Nanobody mutants against a NIPSNAP domain-containing protein

The target is a NIPSNAP domain-containing protein from the PVC group.

Target sequence: MSRIVSIHEYELRPGVDPAEFERAVLRYWGEGRPHLPGLEDRWLLKGIKGHRCGRYAAVWIYRDRVSWEAVWGPPDRPVDRRGYPPEWIAWEEFIGQFLDRDPDRIVFSVYEVCR

Starting nanobody, numbered sequentially rather than by an antibody scheme: QVQLVESGGGLVQAGGSLRLSCAASGNIFSISRMGWYRQTPGSQRELVATINSGGSNSAGNTNYVDSVKGRFTISGDNAKNTVYLQMSSLKPEDTAVYYCNLRAFLAGSGRAYDYWGQGTQVTVSS

Co-folded model of the target and the binder:
């Protein structure tokens, strides 16, 4: 079963200190939150080259397609927001404090590993 | 399901003022934009004003169509999940049905979606 990798590219709102953002996210995750079924790992990435230089992404790694779909629904029929895990909603409220709130400037992409 | 409830429309003389309100029922969205569009018969809906929501204050980025700059002010109240459009110095050409819009980023879909209210009539007489 292939792992699923979800990549969330963030835009910080003007005035946010990047070091404060990094510490806040890593502290939040260090407390084990959010708990998501099938989630195996998560990484906070800072761009060091290219158009994402100095910008952040979160990477979420799920055990397999079945585990990911149990949380989010199949790609062509995603779960309604009322069905989101409560810990994901809490995470969104937390991370939203740091983010540019323009809904058209956030990019989420989900990949299946081809190995 | 998200529902948007508009209020505050009506009839007013040119030069007058109105305040539109839009309350969003359902979940609070951390990354979203609320705003107002207007439409006259036979035309497409026109953007009037937007505000990005979900911050510590309702002072997120705002955007206005040029014809209303300096006359209309959009503001938000995160505690009530509500946005307001304060319309001043109203002109007959502002007569339209005003629609509330919520554009919210949905993590499960990985994209933004639009929600619309039913519209409220604003009529500005000479």
């Amino acid at each position: 079963m292939s792992r699923i990798v979800s990549i969330h590219e963030y835009e910080l709102r003007p005035g946010v200190d990047p070091a404060e953002f990094e510490r806040a996210v890593l502290r939040y995750w260090g407390e084990g939150r959010p708990h998501l079924p099938g989630l195996e790992d998560r990484w906070l990435l800072k761009g060091i080259k290219g158009h994402r230089c100095g910008r952040y992404a979160a990477v979420w790694i799920y055990r397999d397609r079945v585990s990911w779909e149990a949380v989010w629904g199949p790609p062509d029929r995603p779960v309604d927001r009322r069905g989101y895990p409560p810990e994901w909603i809490a995470w969104e409220e937390f991370i939203g404090q740091f983010l540019d709130r323009d809904p058209d400037r956030i990019v989420f992409s989900v990949y299946e590993v081809c190995r | 399901q998200v529902q948007l409830v508009e209020s505050g429309g009506g009839l007013v003389q040119a030069g007058g003022s109105l305040r539109l309100s839009c309350a969003a029922s359902g979940n609070i969205f951390s990354i979203s934009r609320m705003g107002w569009y207007r439409q006259t018969p036979g035309s497409q809906r026109e953007l009037v004003a937007t505000i990005n929501s979900g911050g510590s204050n309702s002072a997120g980025n705002t955007n206005y169509v040029d014809s209303v700059k300096g006359r209309f002010t959009i503001s938000g109240d995160n505690a009530k999940n509500t946005v307001y459009l304060q319309m001043s110095s109203l002109k007959p050409e502002d007569t339209a049905v005003y629609y509330c819009n919520l554009r919210a980023f949905l993590a499960g879909s990985g994209r933004a979606y639009d929600y619309w209210g039913q519209g409220t009539q604003v009529t500005v007489s000479s």

All structures and binding changes here are computed predictions, not measurements.

I28Q/S32V/A107W leaves the binder's predicted hold on the target far looser than that of the starting design, the first reference. Originally, the backbones of binder I28 and S32 hydrogen-bond to target R81 and R101, and binder A107 nestles against target Y84, W88 and F108. Tryptophan may be too bulky there, but the mutant has no reliable pose, and the three mutations cannot be judged separately.

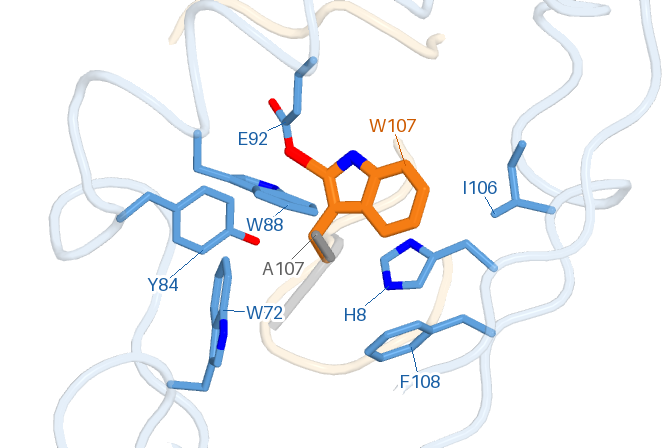
A107W beside target W72, Y84, W88 and F108, with the old side chain gray, the new one orange and target residues blue. Here and below, any dashes link polar atoms that lie close in one sampled model; the text follows the consensus of the predictions, so the two can differ.

Predicted binding strength for F105W seems level with the reference, which stays. In CDR3, either ring lies against target P103, I106 and F108, so this hydrophobic patch apparently accepts a larger aromatic. The pose shifts, trading the contacts of binder N27 and F29 with target R81 for backbone hydrogen bonds to target D80, R81 and R82.

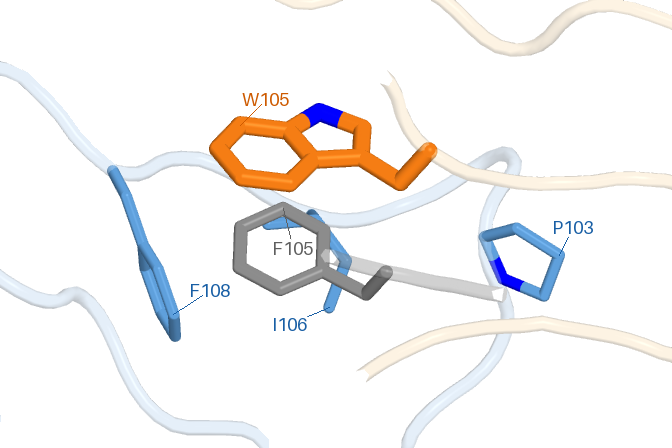
F105W with target P103, I106 and F108.

The bottom line on S53D/F105Y/L106R is much poorer predicted binding. Binder S53 only grazes target R101, and binder L106 only grazes target R81 and Y84. Arginine at 106 could be repelled by R81, and tyrosine at 105 brings a hydroxyl to a nonpolar patch, but without a dependable pose these remain guesses.

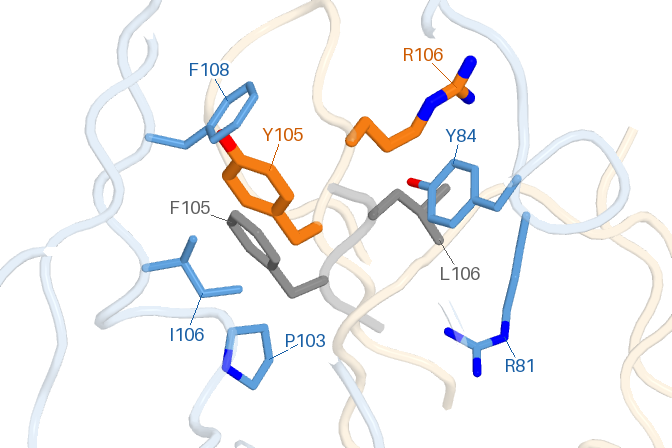
F105Y and L106R near target R81, Y84, P103, I106 and F108.

S32A/S58N/A107S tightens the modelled hold and becomes the reference. Binder A32 keeps the backbone hydrogen bond to target R101, and position 58 has no lasting contact before or after. Binder S107 stays against target Y84 and W88, exchanges contact with F108 for W72, and adds hydrogen bonds to W88 and E92. A small hydroxyl plausibly suits this partly polar site, though the gain belongs to the three mutations together.

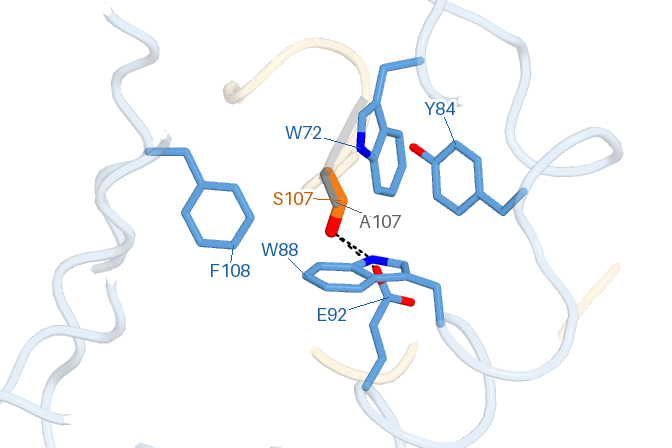
A107S among target W72, Y84, W88, E92 and F108.

Computed binding for S30H/L106F/A112F is far weaker than for the reference. Binder S30 had hydrogen-bonded to the backbone of target E92 and E93, while binder L106 brushed target Y84 and binder A112 rested on target P103. Three new rings may crowd the interface, but no trustworthy pose emerges to show where.

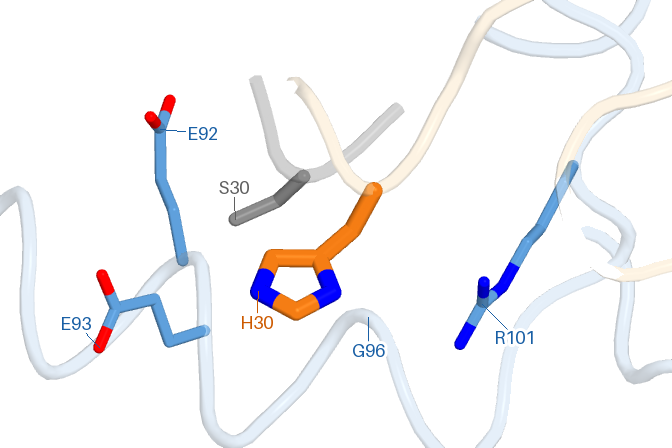
S30H near target E92, E93, G96 and R101.

For S53E/L106I/G110E, the prediction is much poorer binding, again with no settled pose. The original binder residues only skim target R101, Y84 and F108, respectively, so their contacts explain little. A glutamate at 53 might be repelled by nearby target D100 and D102, or the CDR3 loop may need its glycine.

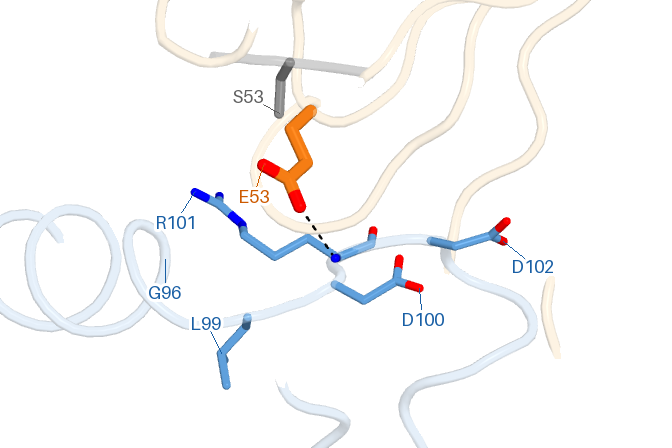
S53E near target D100, R101 and D102.

I31F gives a tighter predicted hold and is carried into the reference. In CDR1, isoleucine touched target L99, R101, P103 and I106. Phenylalanine keeps L99, R101 and I106, gives up P103 and reaches G96. Its broad ring probably fills the space between the hydrophobic side chains and the aliphatic stem of the arginine more fully.

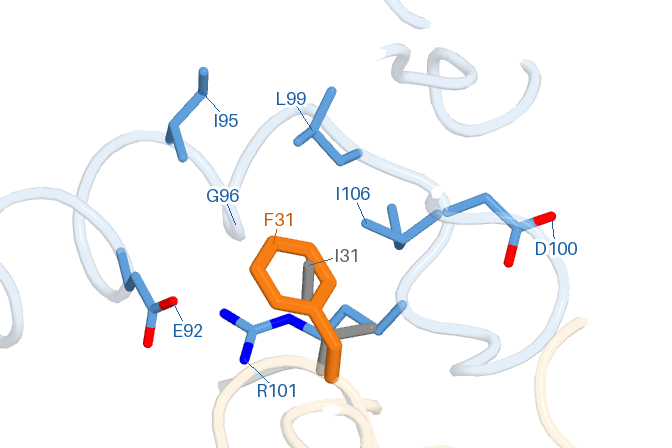
I31F with target G96, L99, R101 and I106.

Binding for N52I is predicted to be stronger than for the reference, so this mutation is kept too. The CDR2 asparagine had only glancing contact with target D100 and D102, whereas isoleucine sits against R101 and D102. Charged residues also have nonpolar carbons, which a branched hydrophobic side chain likely covers well. The gain comes even though binder F31 loses contact with target G96.

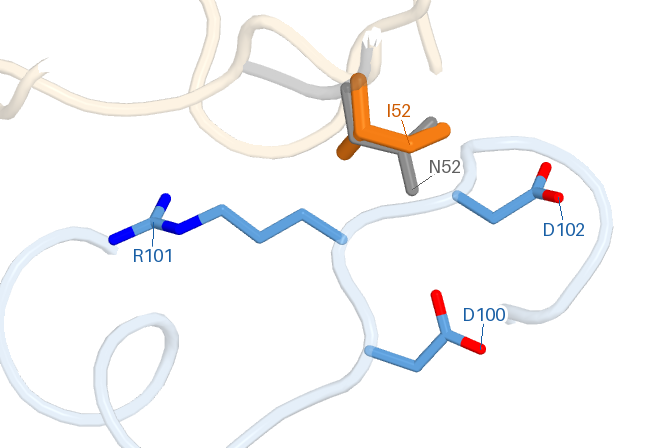
N52I with target D100, R101 and D102.

G108L comes down to much poorer predicted binding. Binder residue 108 keeps its backbone hydrogen bond to target Y84, and the leucine adds contacts with W72, V79 and Y84. Next door, binder S107 gains contact with target F108 but loses its hydrogen bond to W88. These changes do not explain so large a drop; perhaps the loop needs a backbone shape that glycine adopts most easily.

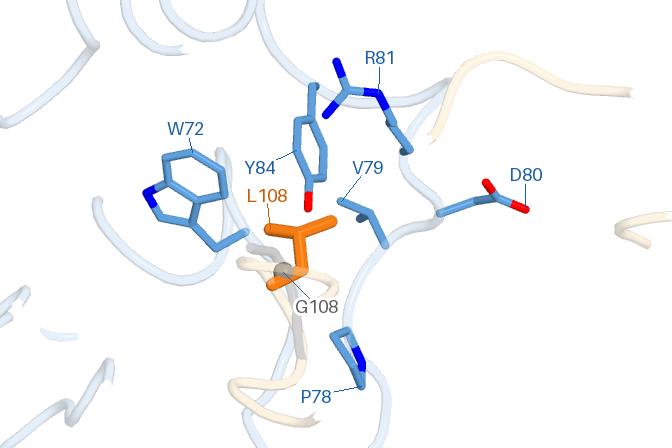
G108L near target W72, V79 and Y84.

F31L/R33Y/I52V greatly loosens the modelled hold. Binder L31 keeps only target I106, losing L99 and R101. Binder Y33 still touches target P103 but cannot form the arginine's salt bridges to D102 and D104. The shorter binder V52 keeps target R101 but no longer reaches D102, and binder S30 loses its backbone hydrogen bond to R101. Any of these losses could contribute.

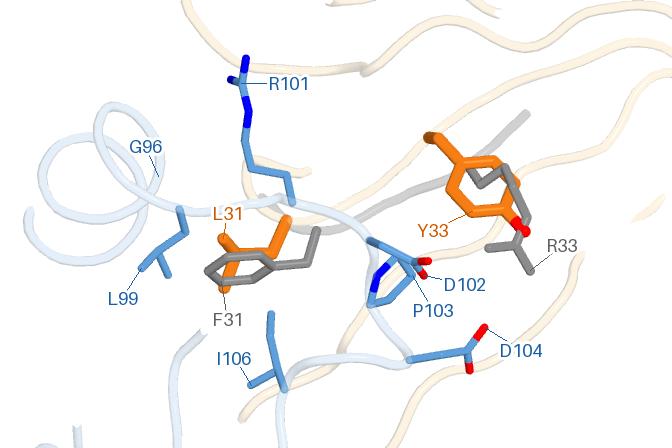
F31L and R33Y with target L99, R101, D102, P103, D104 and I106.

Computed binding strength for S107A is about level with the reference, which keeps its serine. Alanine gives up the hydrogen bonds to target W88 and E92, yet still contacts W72, Y84 and W88 and holds the backbone bond to Y84. Small size thus seems to matter more than the hydroxyl, and the earlier gain from S32A/S58N/A107S cannot simply be credited to those hydrogen bonds.

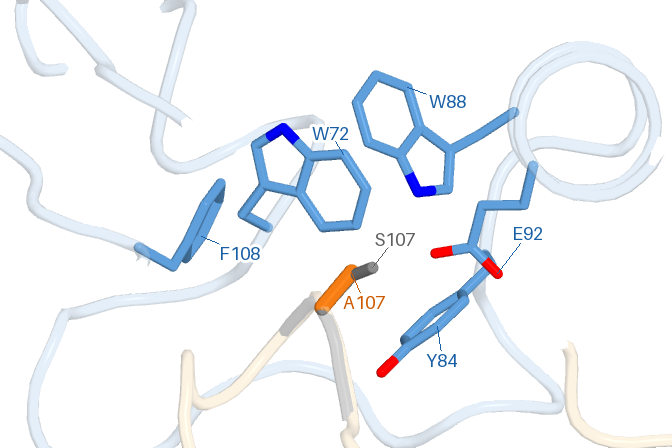
S107A among target W72, Y84, W88, E92 and F108.

The upshot of A32V/F105W/S107Y is a large fall in predicted binding. Binder V32 loses the backbone hydrogen bond to target R101, and binder Y107 touches target Y84 and F108 but loses W72, W88 and the serine's hydrogen bonds. Binder F29 also leaves target R81, and binder G108 loses its bond to target Y84. W105 keeps the phenylalanine's contacts and was tolerated alone earlier, so extra bulk at 32 or 107 is the likelier cause.

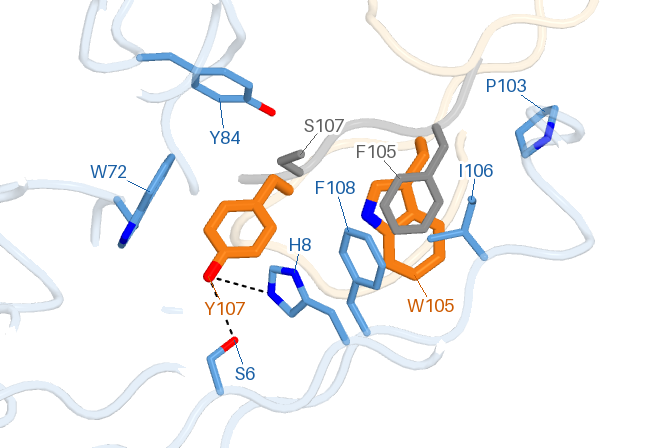
S107Y and F105W near target W72, Y84, P103, I106 and F108.

S30G/F31L/F105D leaves the predicted hold far looser, with no credible pose. Glycine removes the binder hydroxyl that bonded to target E92, and leucine replaces the ring lying on target L99, R101 and I106. Aspartate puts a charge against the nonpolar patch of target P103, I106 and F108. Each looks costly, but their shares are unknown.

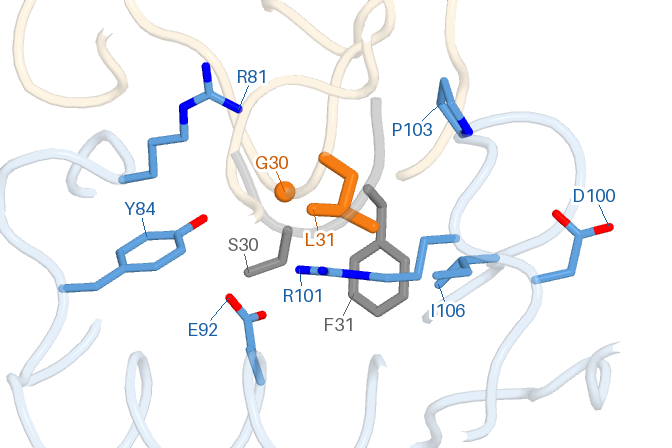
F31L and S30G near target E92, R101, P103 and I106.

Modelled binding for S109G seems level with the reference, and the serine stays. The CDR3 serine rests on target P78, which glycine scarcely reaches. Meanwhile binder F31 regains target G96 and binder A112 regains target P103. Either the P78 contact is worth little or these gains offset it.

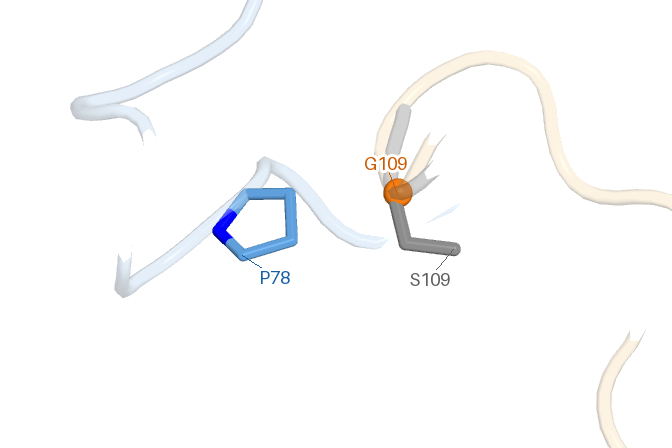
S109G beside target P78.

For F31D/R33K/S56N, the result is much poorer predicted binding. Binder D31 forms a salt bridge with target R101, but gives up the hydrophobic contacts and sits near the like charge of target E92. Binder K33 preserves the salt bridges to target D102 and D104, while binder N56 loses the serine's hydrogen bonds to target E93. Binder F29, S30 and A32 also lose contacts with target R81, E92 and R101, respectively. The aspartate is a natural suspect, though it is not tested alone.

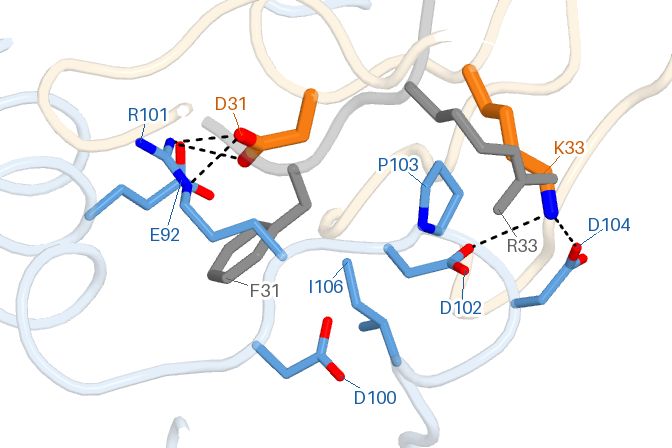
F31D and R33K with target E92, R101, D102, D104 and I106.

F31R makes the computed hold far looser. The binder's arginine reaches target I106 and F108 but loses L99 and R101. As a lone mutation, it suggests that a long, charged side chain is a poor substitute for the ring in this largely hydrophobic site beside a target arginine.

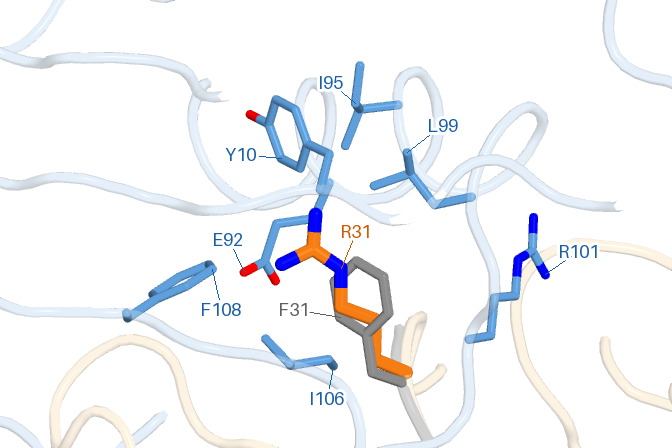
F31R with target L99, R101, I106 and F108.

The best design overall carries I31F/S32A/N52I/S58N/A107S. It has a confidently modelled interface and is predicted to bind far better than the starting nanobody.

Final sequence: QVQLVESGGGLVQAGGSLRLSCAASGNIFSFARMGWYRQTPGSQRELVATIISGGSNNAGNTNYVDSVKGRFTISGDNAKNTVYLQMSSLKPEDTAVYYCNLRAFLSGSGRAYDYWGQGTQVTVSS

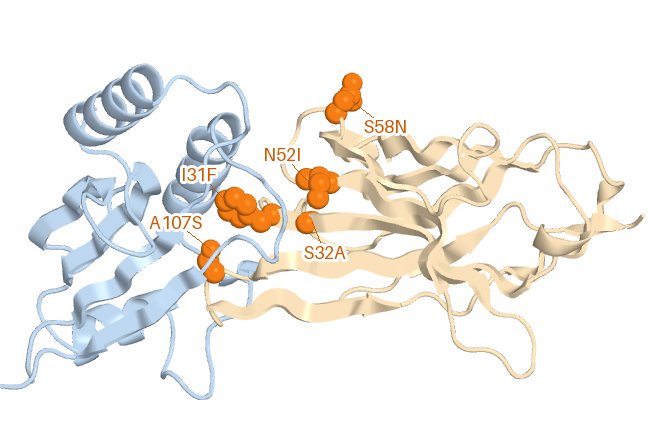
The final complex, with the target pale blue, the binder pale orange and side chains that differ from the start as orange spheres.

The predictions favor a binder that covers the target's L99 to F108 stretch with hydrophobic side chains: phenylalanine at binder 31, isoleucine at 52, and phenylalanine or tryptophan at 105. Alongside these, the favored design pairs binder R33 and R103 with the acidic target D102 and D104, and binder S30 and S56 with target E92 and E93, though none of these is tested alone. Small residues suit the places where the binder's backbone meets the target: alanine at 32 against R101, and serine or alanine at 107 and glycine at 108 against Y84.

The clearest things to avoid are arginine at binder 31 and leucine at 108. On the weaker evidence of combined mutations, the predictions also disfavor leucine or aspartate at 31, valine at 32, loss of positive charge at 33, acidic residues at 53 or 105, and large aromatics at 107.